Design review of an antibody Fv against a DUF1883 domain-containing protein

The target was a DUF1883 domain-containing protein: MKFVHQREHLNEDDLVVIECSRTCNIRLMNDANFRSFKNGGRHTYHGGAFDRFPAKITVPSSGFWNITIDTVGRKPDKDPGHKPTFSHSIKIVRRSPSQLR

The starting Fv, numbered sequentially along each chain: VH: EVQLVESGGDLVKPGGSLKLSCAASGFTFSIHAMSWVRQTPDKRLEWVATITDDGSSTYYPDTVKGRFTISRDNAKNTLYLQMSSLKSEDTAMYYCTRIQLLYEVPTMELKYWGQGTSVTVSS VL: NIMMTQSPSSLAVSAGEKVTMNCKSSQSLFNSKINRNLLAWYQQKPGQSPKLLIYWASFLQSGVPDRFTGSGSGTDFTLTISSVQTEDLAVYYCHQGLGYDSSTFGGGTKLEIK

Modelled complex:
Amino acid sequence: MKFVHQREHLNEDDLVVIECSRTCNIRLMNDANFRSFKNGGRHTYHGGAFDRFPAKITVPSSGFWNITIDTVGRKPDKDPGHKPTFSHSIKIVRRSPSQLR
Amino acid sequence: EVQLVESGGDLVKPGGSLKLSCAASGFTFSIHAMSWVRQTPDKRLEWVATITDDGSSTYYPDTVKGRFTISRDNAKNTLYLQMSSLKSEDTAMYYCTRIQLLYEVPTMELKYWGQGTSVTVSS
Amino acid sequence: NIMMTQSPSSLAVSAGEKVTMNCKSSQSLFNSKINRNLLAWYQQKPGQSPKLLIYWASFLQSGVPDRFTGSGSGTDFTLTISSVQTEDLAVYYCHQGLGYDSSTFGGGTKLEIK
């Protein structure tokens, strides 16, 4: 399965802001659940399917998180002369700058 | 750290009005939906009002609809509850709460609570 | 309007014992858009504000000890404390939050130690 993956240390209440060029699945997973996800096993995650952007997910606890994006089960571009492109961005907004230090 | 500090609770007579405030800090206030929840003297918890992150939509149970108005000022990081036509049944501790942001599905996980402000409606 | 019924209304146990308390909703709390049961558990210790323990029926809030376990789906939910500690003295509330216009708390289960 093809997916975008970025592992980050995130703090509780940090915000993961994601742009995608089309409907996509976005997941936040700890390392154990990410291993299960990669291996086609059962896994727990925060997030889901997003069709409006920017997509915003608040980090539930401090630690390392695996952010994944994929388009599995989503309709491709209907234009036969246009190659489907998938573009994305992942931005981490740390909770209030005046409160972080 | 996340903080929610309520103020403005008081003793008021039936039919009176009162405006509660909640000062928020330690998080990006403008991206979170907010709610007021009250606890009556018998310890029952009751939802009172919800407002979206940008203030574009507000929601109330029938028990307070038309009498209470939730509002927010995102520039001041402050949530408000304007109460009017107060009744003895409105006597409670009023809590400011922050709804957990997950996706644009509007769900009501109340992650942070303030310490509350006490409202007593009595002759 | 969704009714939330908790049982028992109170119980007392010795420290170290397992505790189970139940919550029943008058309609399903499953949200198919996010594939989650929108049931939360809150703990209120004497003189304190309520504190989120568990969201989505079984997800432990940050900082909550792993002796707390949430389970159930649809209309029937359970909070379990595997080995009760003296600091667990509190009232426990279940809560449905299906949307910004739908929020109901159960009547609470008071847990006493010894």
């Amino acid at each position: 399965m093809k997916f975008v993956h970025q592992r980050e240390h995130l703090n509780e209440d940090d915000l993961v802001v994601i742009e995608c060029s089309r409907t996509c699945n976005i997941r936040l997973m700890n390392d154990a659940n990410f291993r299960s996800f990669k291996n086609g096993g059962r896994h727990t995650y925060h997030g889901g399917a997003f069709d409006r952007f920017p997509a915003k997910i608040t980090v539930p606890s401090s630690g390392f998180w695996n952010i994944t994006i994929d388009t599995v089960g989503r309709k491709p571009d209907k234009d036969p002369g246009h190659k489907p492109t998938f573009s994305h961005s992942i931005k981490i907004v740390r909770r209030s700058p005046s409160q972080l230090r | 750290e996340v903080q929610l500090v309520e103020s403005g609770g008081d003793l008021v007579k039936p039919g009176g009005s009162l405006k509660l405030s909640c000062a928020a800090s330690g998080f990006t206030f403008s991206i979170h939906a907010m709610s007021w929840v009250r606890q009556t003297p018998d310890k029952r918890l009751e939802w009172v009002a919800t407002i979206t992150d940008d203030g574009s939509s507000t929601y109330y149970p029938d028990t307070v609809k038309g009498r209470f108005t939730i509002s927010r000022d995102n520039a001041k990081n402050t949530l408000y509850l304007q109460m009017s036509s107060l009744k003895s049944e409105d006597t409670a501790m009023y809590y400011c709460t922050r709804i957990q942001l997950l996706y644009e599905v509007p769900t009501m996980e109340l992650k942070y609570w303030g310490q509350g402000t006490s409202v007593t409606v009595s002759s | 309007n969704i009714m939330m019924t908790q049982s028992p209304s109170s119980l007392a146990v010795s420290a170290g014992e397992k505790v189970t308390m139940n919550c029943k909703s008058s309609q399903s709390l499953f949200n198919s858009k996010i594939n989650r049961n929108l049931l939360a558990w809150y703990q209120q210790k004497p003189g304190q504000s309520p504190k989120l323990l568990i969201y989505w029926a079984s997800f432990l809030q940050s900082g909550v000890p792993d002796r707390f376990t949430g389970s159930g789906s649809g209309t029937d939910f359970t909070l379990t404390i595997s080995s009760v500690q003296t600091e667990d003295l509190a009232v426990y509330y279940c809560h449905q939050g299906l949307g910004y216009d739908s929020s109901t708390f159960g009547g609470g289960t008071k847990l006493e130690i010894k």

None of these binders was made or tested, and all structures and binding outcomes were predicted.

Trial 1 changed heavy Y to K at position 112 and light Y to L at position 55. The variant was predicted to bind less tightly than the starting design. Heavy Y112 had hydrogen-bonded to target E12 and D13, and light Y55 to target H46. The variant could not be placed reliably, so either loss could have been responsible.

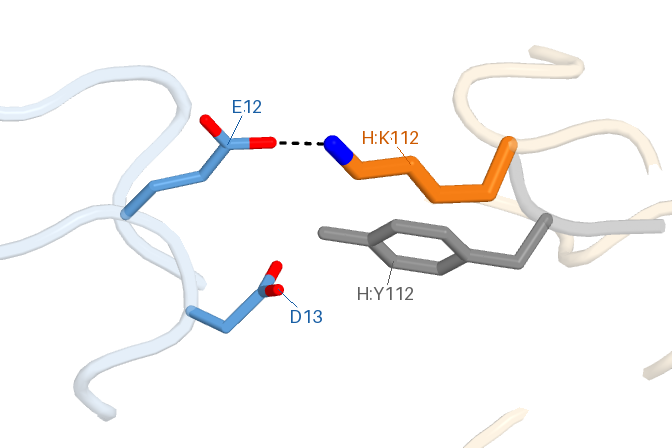
Heavy Y to K at position 112 near target E12 and D13, with the old side chain gray, the new one orange and target residues blue. In every panel, a dashed line is a polar contact in that particular model; only those that persist from model to model count as bonds in the text.

Trial 2 changed heavy Y to L at position 103 and light Y to S at position 55. In the prediction, the pair seemed unfavorable to binding. Heavy Y103 had rested against target F50 and hydrogen-bonded to the target A49 backbone, while light Y55 had covered target H46. No dependable structure emerged, but removing both rings probably sacrificed packing.

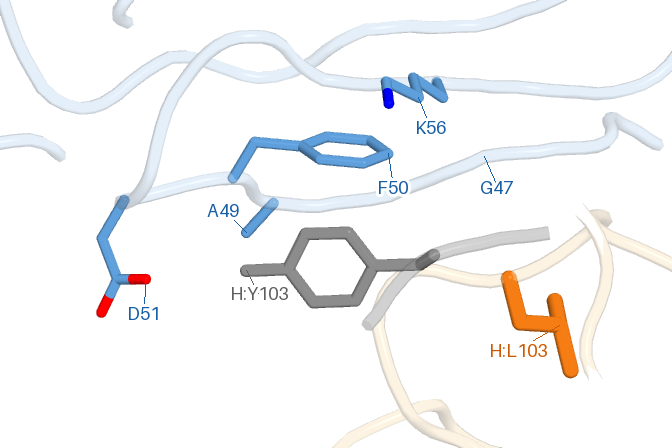
Heavy Y to L at position 103, overlaid on the earlier pose, near target A49 and F50.

Trial 3 changed heavy Y to H at position 112, light Y to L at position 55 and light W to A at position 56. The modelled variant engaged the target less strongly than the start did. Its placement was uncertain, though it lacked rings that had flanked target H46 and the hydroxyl facing target E12 and D13.

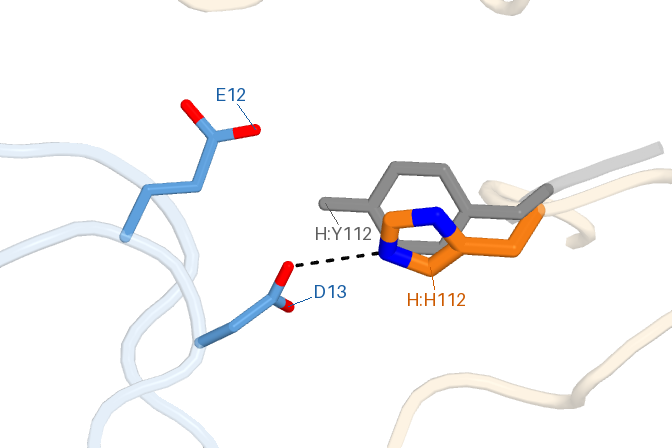
Heavy Y to H at position 112 near target E12 and D13.

Trial 4 changed heavy L to A at position 101, Y to R at position 103 and E to R at position 104. These edits hurt predicted binding. The original residues had met target K56, F50 and, faintly, R52, respectively. The new contacts were unresolved, but arginines near target K56 and R52 may have been repelled.

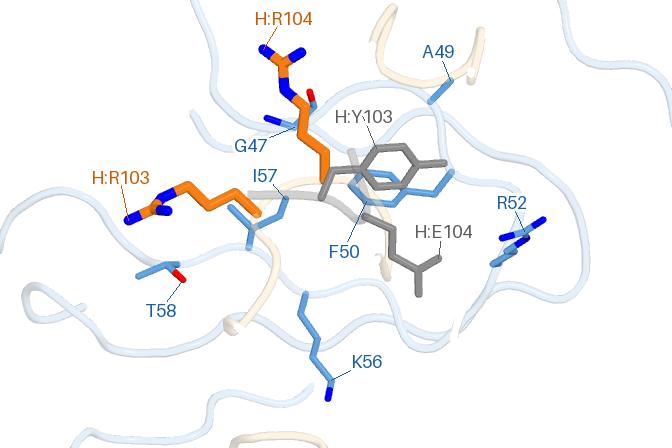
Heavy Y to R at position 103 and E to R at position 104 near target F50, R52 and K56.

Trial 5 changed light R to E at position 36 and Q to R at position 61. The variant was expected to bind less tightly than the start. Light R36 had hydrogen-bonded to the target Y45 backbone, and light Q61 to target E12. Without a trustworthy structure, the fate of those bonds was unknown.

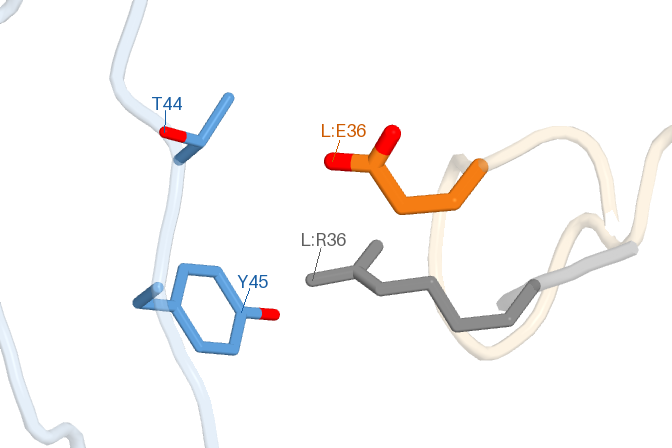
Light R to E at position 36 near target T44 and Y45.

Trial 6 changed only light Y to K at position 55. The edit appeared unfavorable to computed binding. The tyrosine had both lain against target H46 and hydrogen-bonded to it. Although the variant had no reliable placement, this isolated edit suggested that a flexible, charged chain was a poor substitute for that ring.

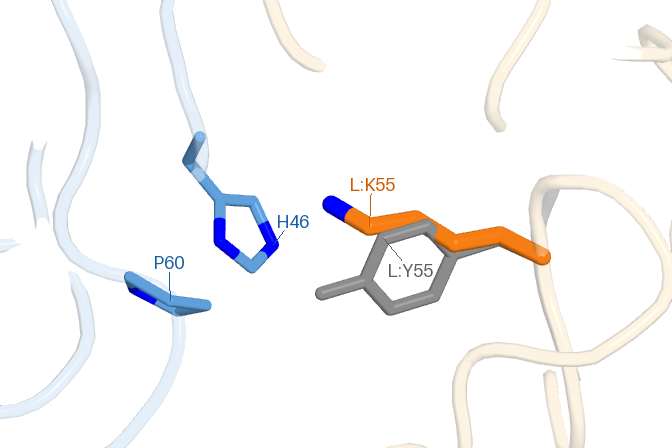
Light Y to K at position 55, overlaid on the earlier pose, near target H46 and P60.

Trial 7 changed heavy L to Q at position 101, heavy K to Y at position 111 and light R to L at position 36. As modelled, the variant engaged the target less strongly than the start. Heavy L101 had leaned on target K56, and light R36 had bonded to the target Y45 backbone. The new arrangement was unclear, but neutral tyrosine could not reproduce the salt bridges from heavy K111 to target E12 and D13.

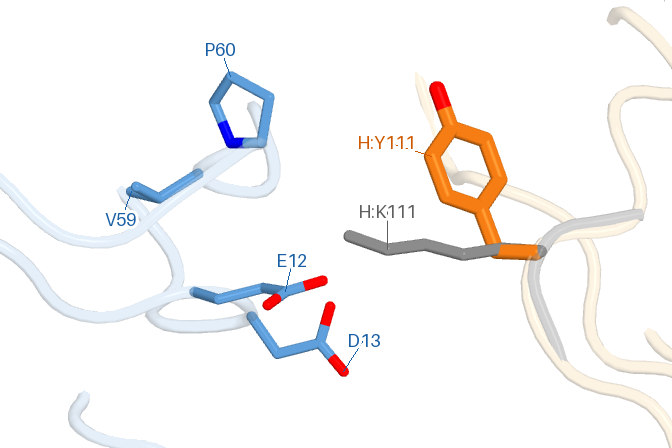
Heavy K to Y at position 111, overlaid on the earlier pose, near target E12 and D13.

Trial 8 changed heavy R to E at position 98, heavy Y to E at position 112 and light S to I at position 62. The combination was predicted to hurt binding, leaving the start as the best design so far. Heavy R98 had formed a salt bridge with target D13, and light S62 had touched target S61. No convincing complex emerged, plausibly because the new glutamates faced the acidic target E12 and D13.

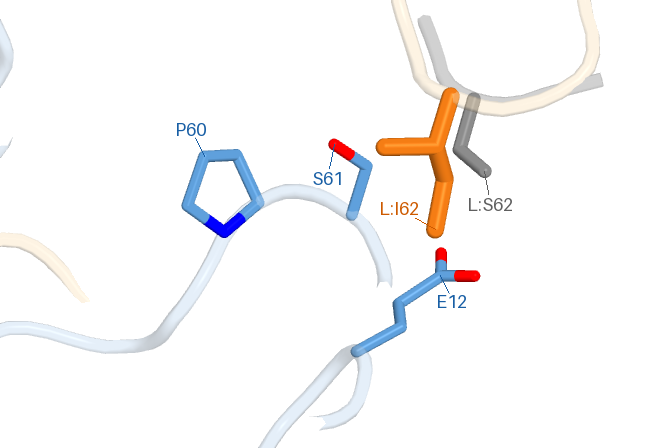
Light S to I at position 62, overlaid on the earlier pose, near target E12, P60 and S61.

Trial 9 changed heavy E to P at position 104, light I to L at position 34 and light R to Q at position 36. The variant was predicted to bind more tightly and became the best design so far. Heavy E104 had only grazed target R52, whereas the proline settled against target F50. Light L34 gained faint contact with target Y45 and G47, while light Q36 and heavy Y103 lacked the earlier hydrogen bonds to the target backbone. Nonpolar packing and a stiffer loop may have outweighed those losses, but no edit was isolated.

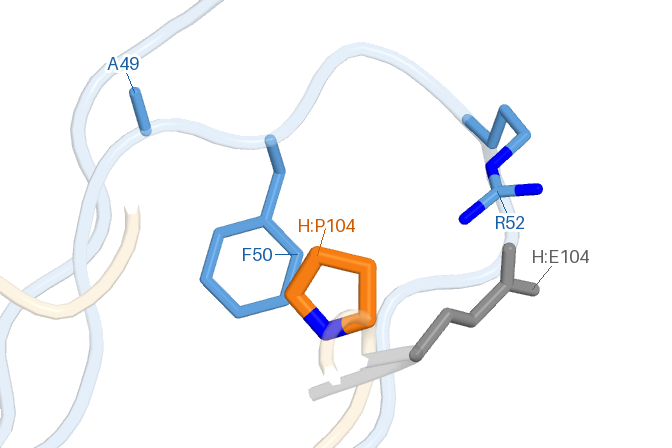
Heavy E to P at position 104 near target A49, F50 and R52.

Trial 10 changed heavy K to R at position 111. Placed in the best design so far, the edit seemed favorable to predicted binding and was kept. Arginine retained the salt bridge to target E12, gave up the one to target D13 and hydrogen-bonded to the target P60 backbone, probably helped by its broader charged group. Heavy Y112 lost its bond to target D13, but heavy L101 gained packing against target T58, as did heavy L102 against target F50 and I57.

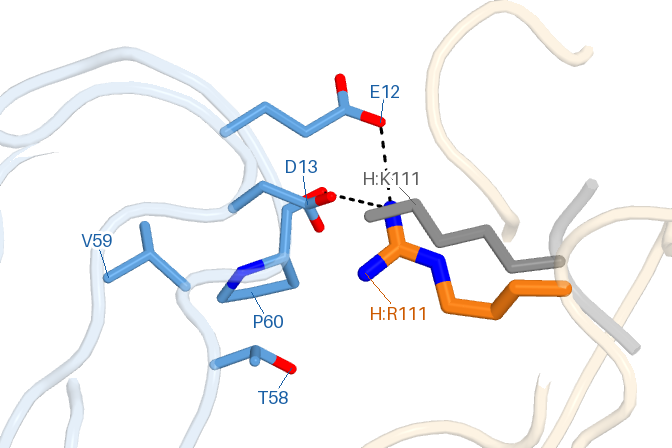
Heavy K to R at position 111 near target E12, D13 and P60.

Trial 11 changed heavy Y to W at position 112, light Q to N at position 36 and light W to F at position 56. The computed variant engaged the target less strongly than the best design so far. Heavy W112 lost the hydrogen bond to target E12, and light F56 no longer rested on target H46. Light Q36 had by now acquired a bond to the target Y45 backbone, which the shorter asparagine missed. Even these conservative edits apparently disturbed the fit.

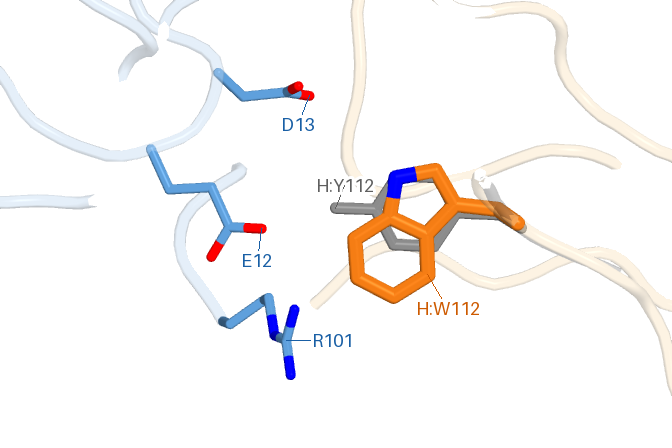
Heavy Y to W at position 112 near target E12 and D13.

Trial 12 changed light F to M at position 59. The edit was about neutral for predicted binding and was not kept. Phenylalanine had spanned target T44, Y45 and H46, while methionine reached only T44, suggesting that the wider coverage added little.

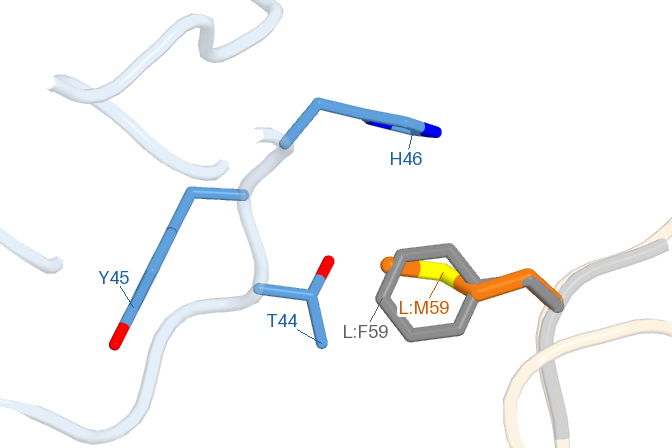
Light F to M at position 59 near target T44, Y45 and H46.

Trial 13 changed heavy L to I at position 102 and light S to N at position 62. The variant was expected to bind far more tightly, and both edits were carried forward. Isoleucine, branched nearer its backbone, stayed on target F50 and exchanged contact with target I57 for G47. Where serine had only skimmed the surface, asparagine hydrogen-bonded to target E12 and fitted against it and target S61. Hydrogen bonds also appeared from heavy E1 to target Q99 and from light N35 to target Y45. A closer fit at either edited site could have explained the gain.

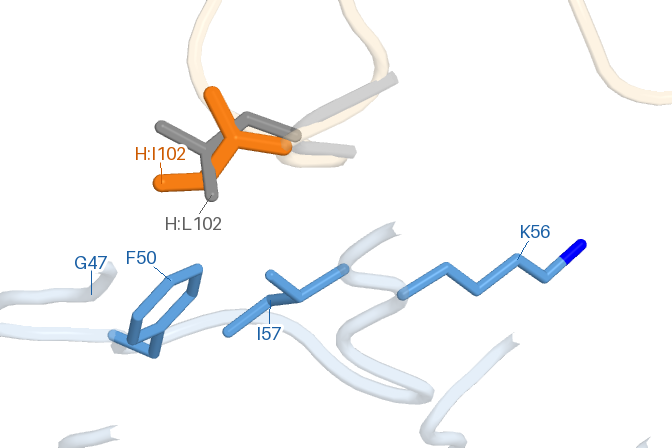
Heavy L to I at position 102 near target G47, F50 and I57.

Trial 14 changed heavy L to R at position 101, heavy I to L at position 102 and light N to S at position 62. The modelled variant engaged the target far less strongly than the best design so far. The reversions erased the contacts gained in trial 13. Heavy R101 preserved backbone bonding with target T58 but put positive charge beside target K56. Repulsion may have contributed, though its share could not be separated from the reversions.

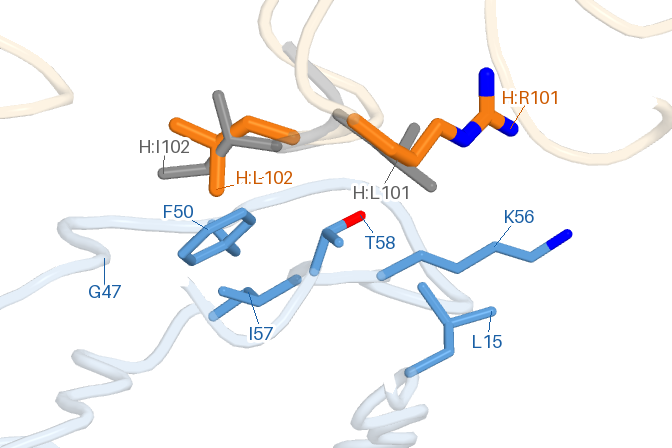
Heavy L to R at position 101 and I to L at position 102 near target F50, K56, I57 and T58.

Trial 15 changed only heavy L to Q at position 101. The edit appeared unfavorable to predicted binding and was dropped. Backbone bonding with target T58 survived, but packing against target K56 and T58 vanished, along with more distant bonds to target Y45 and Q99. A new salt bridge from heavy D53 to target K56 did not compensate, suggesting that the nonpolar side chain mattered.

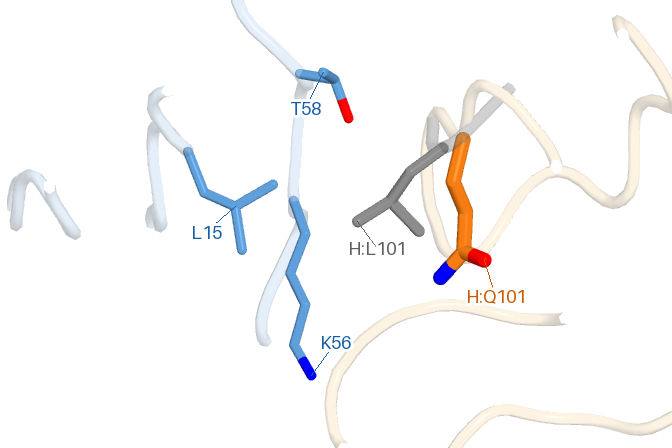
Heavy L to Q at position 101 near target L15, K56 and T58.

The best design overall came from trial 13, included the edits of trials 9 and 10, and was predicted to bind far better than the start: VH: EVQLVESGGDLVKPGGSLKLSCAASGFTFSIHAMSWVRQTPDKRLEWVATITDDGSSTYYPDTVKGRFTISRDNAKNTLYLQMSSLKSEDTAMYYCTRIQLIYPVPTMELRYWGQGTSVTVSS VL: NIMMTQSPSSLAVSAGEKVTMNCKSSQSLFNSKLNQNLLAWYQQKPGQSPKLLIYWASFLQNGVPDRFTGSGSGTDFTLTISSVQTEDLAVYYCHQGLGYDSSTFGGGTKLEIK

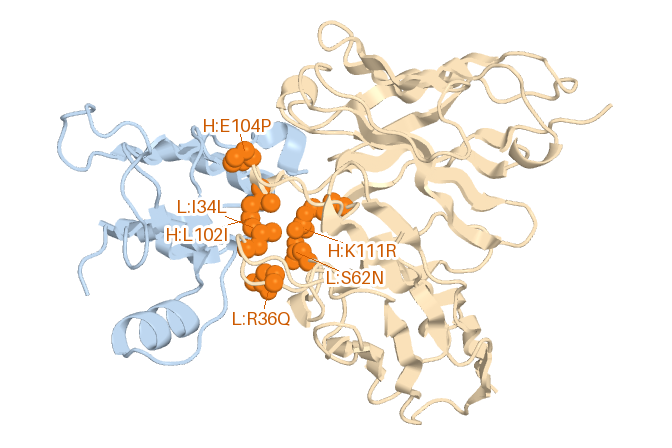
The final complex, with the target pale blue, the binder pale orange and side chains that differ from the start as orange spheres.

The predictions favored a nonpolar heavy CDR3 against target G47, F50, K56 and T58, with leucine at 101, isoleucine at 102 and proline at 104, although only the leucine was examined alone. Around the acidic target E12 and D13, they favored positive charges and hydrogen-bond donors: heavy R98, heavy Y112 and light N62. Heavy R111 also helped, although its contacts were not among those seen in the final complex. Around target Y45 and H46, they favored aromatic light Y55 and W56 alongside polar light Q36, while light position 59 tolerated methionine. They disfavored polar or charged replacements for heavy L101 and any tested replacement of light Y55. Combined edits also argued, less directly, against replacing heavy Y103 or Y112, placing acids near target E12 and D13, or placing arginines near target R52 and K56.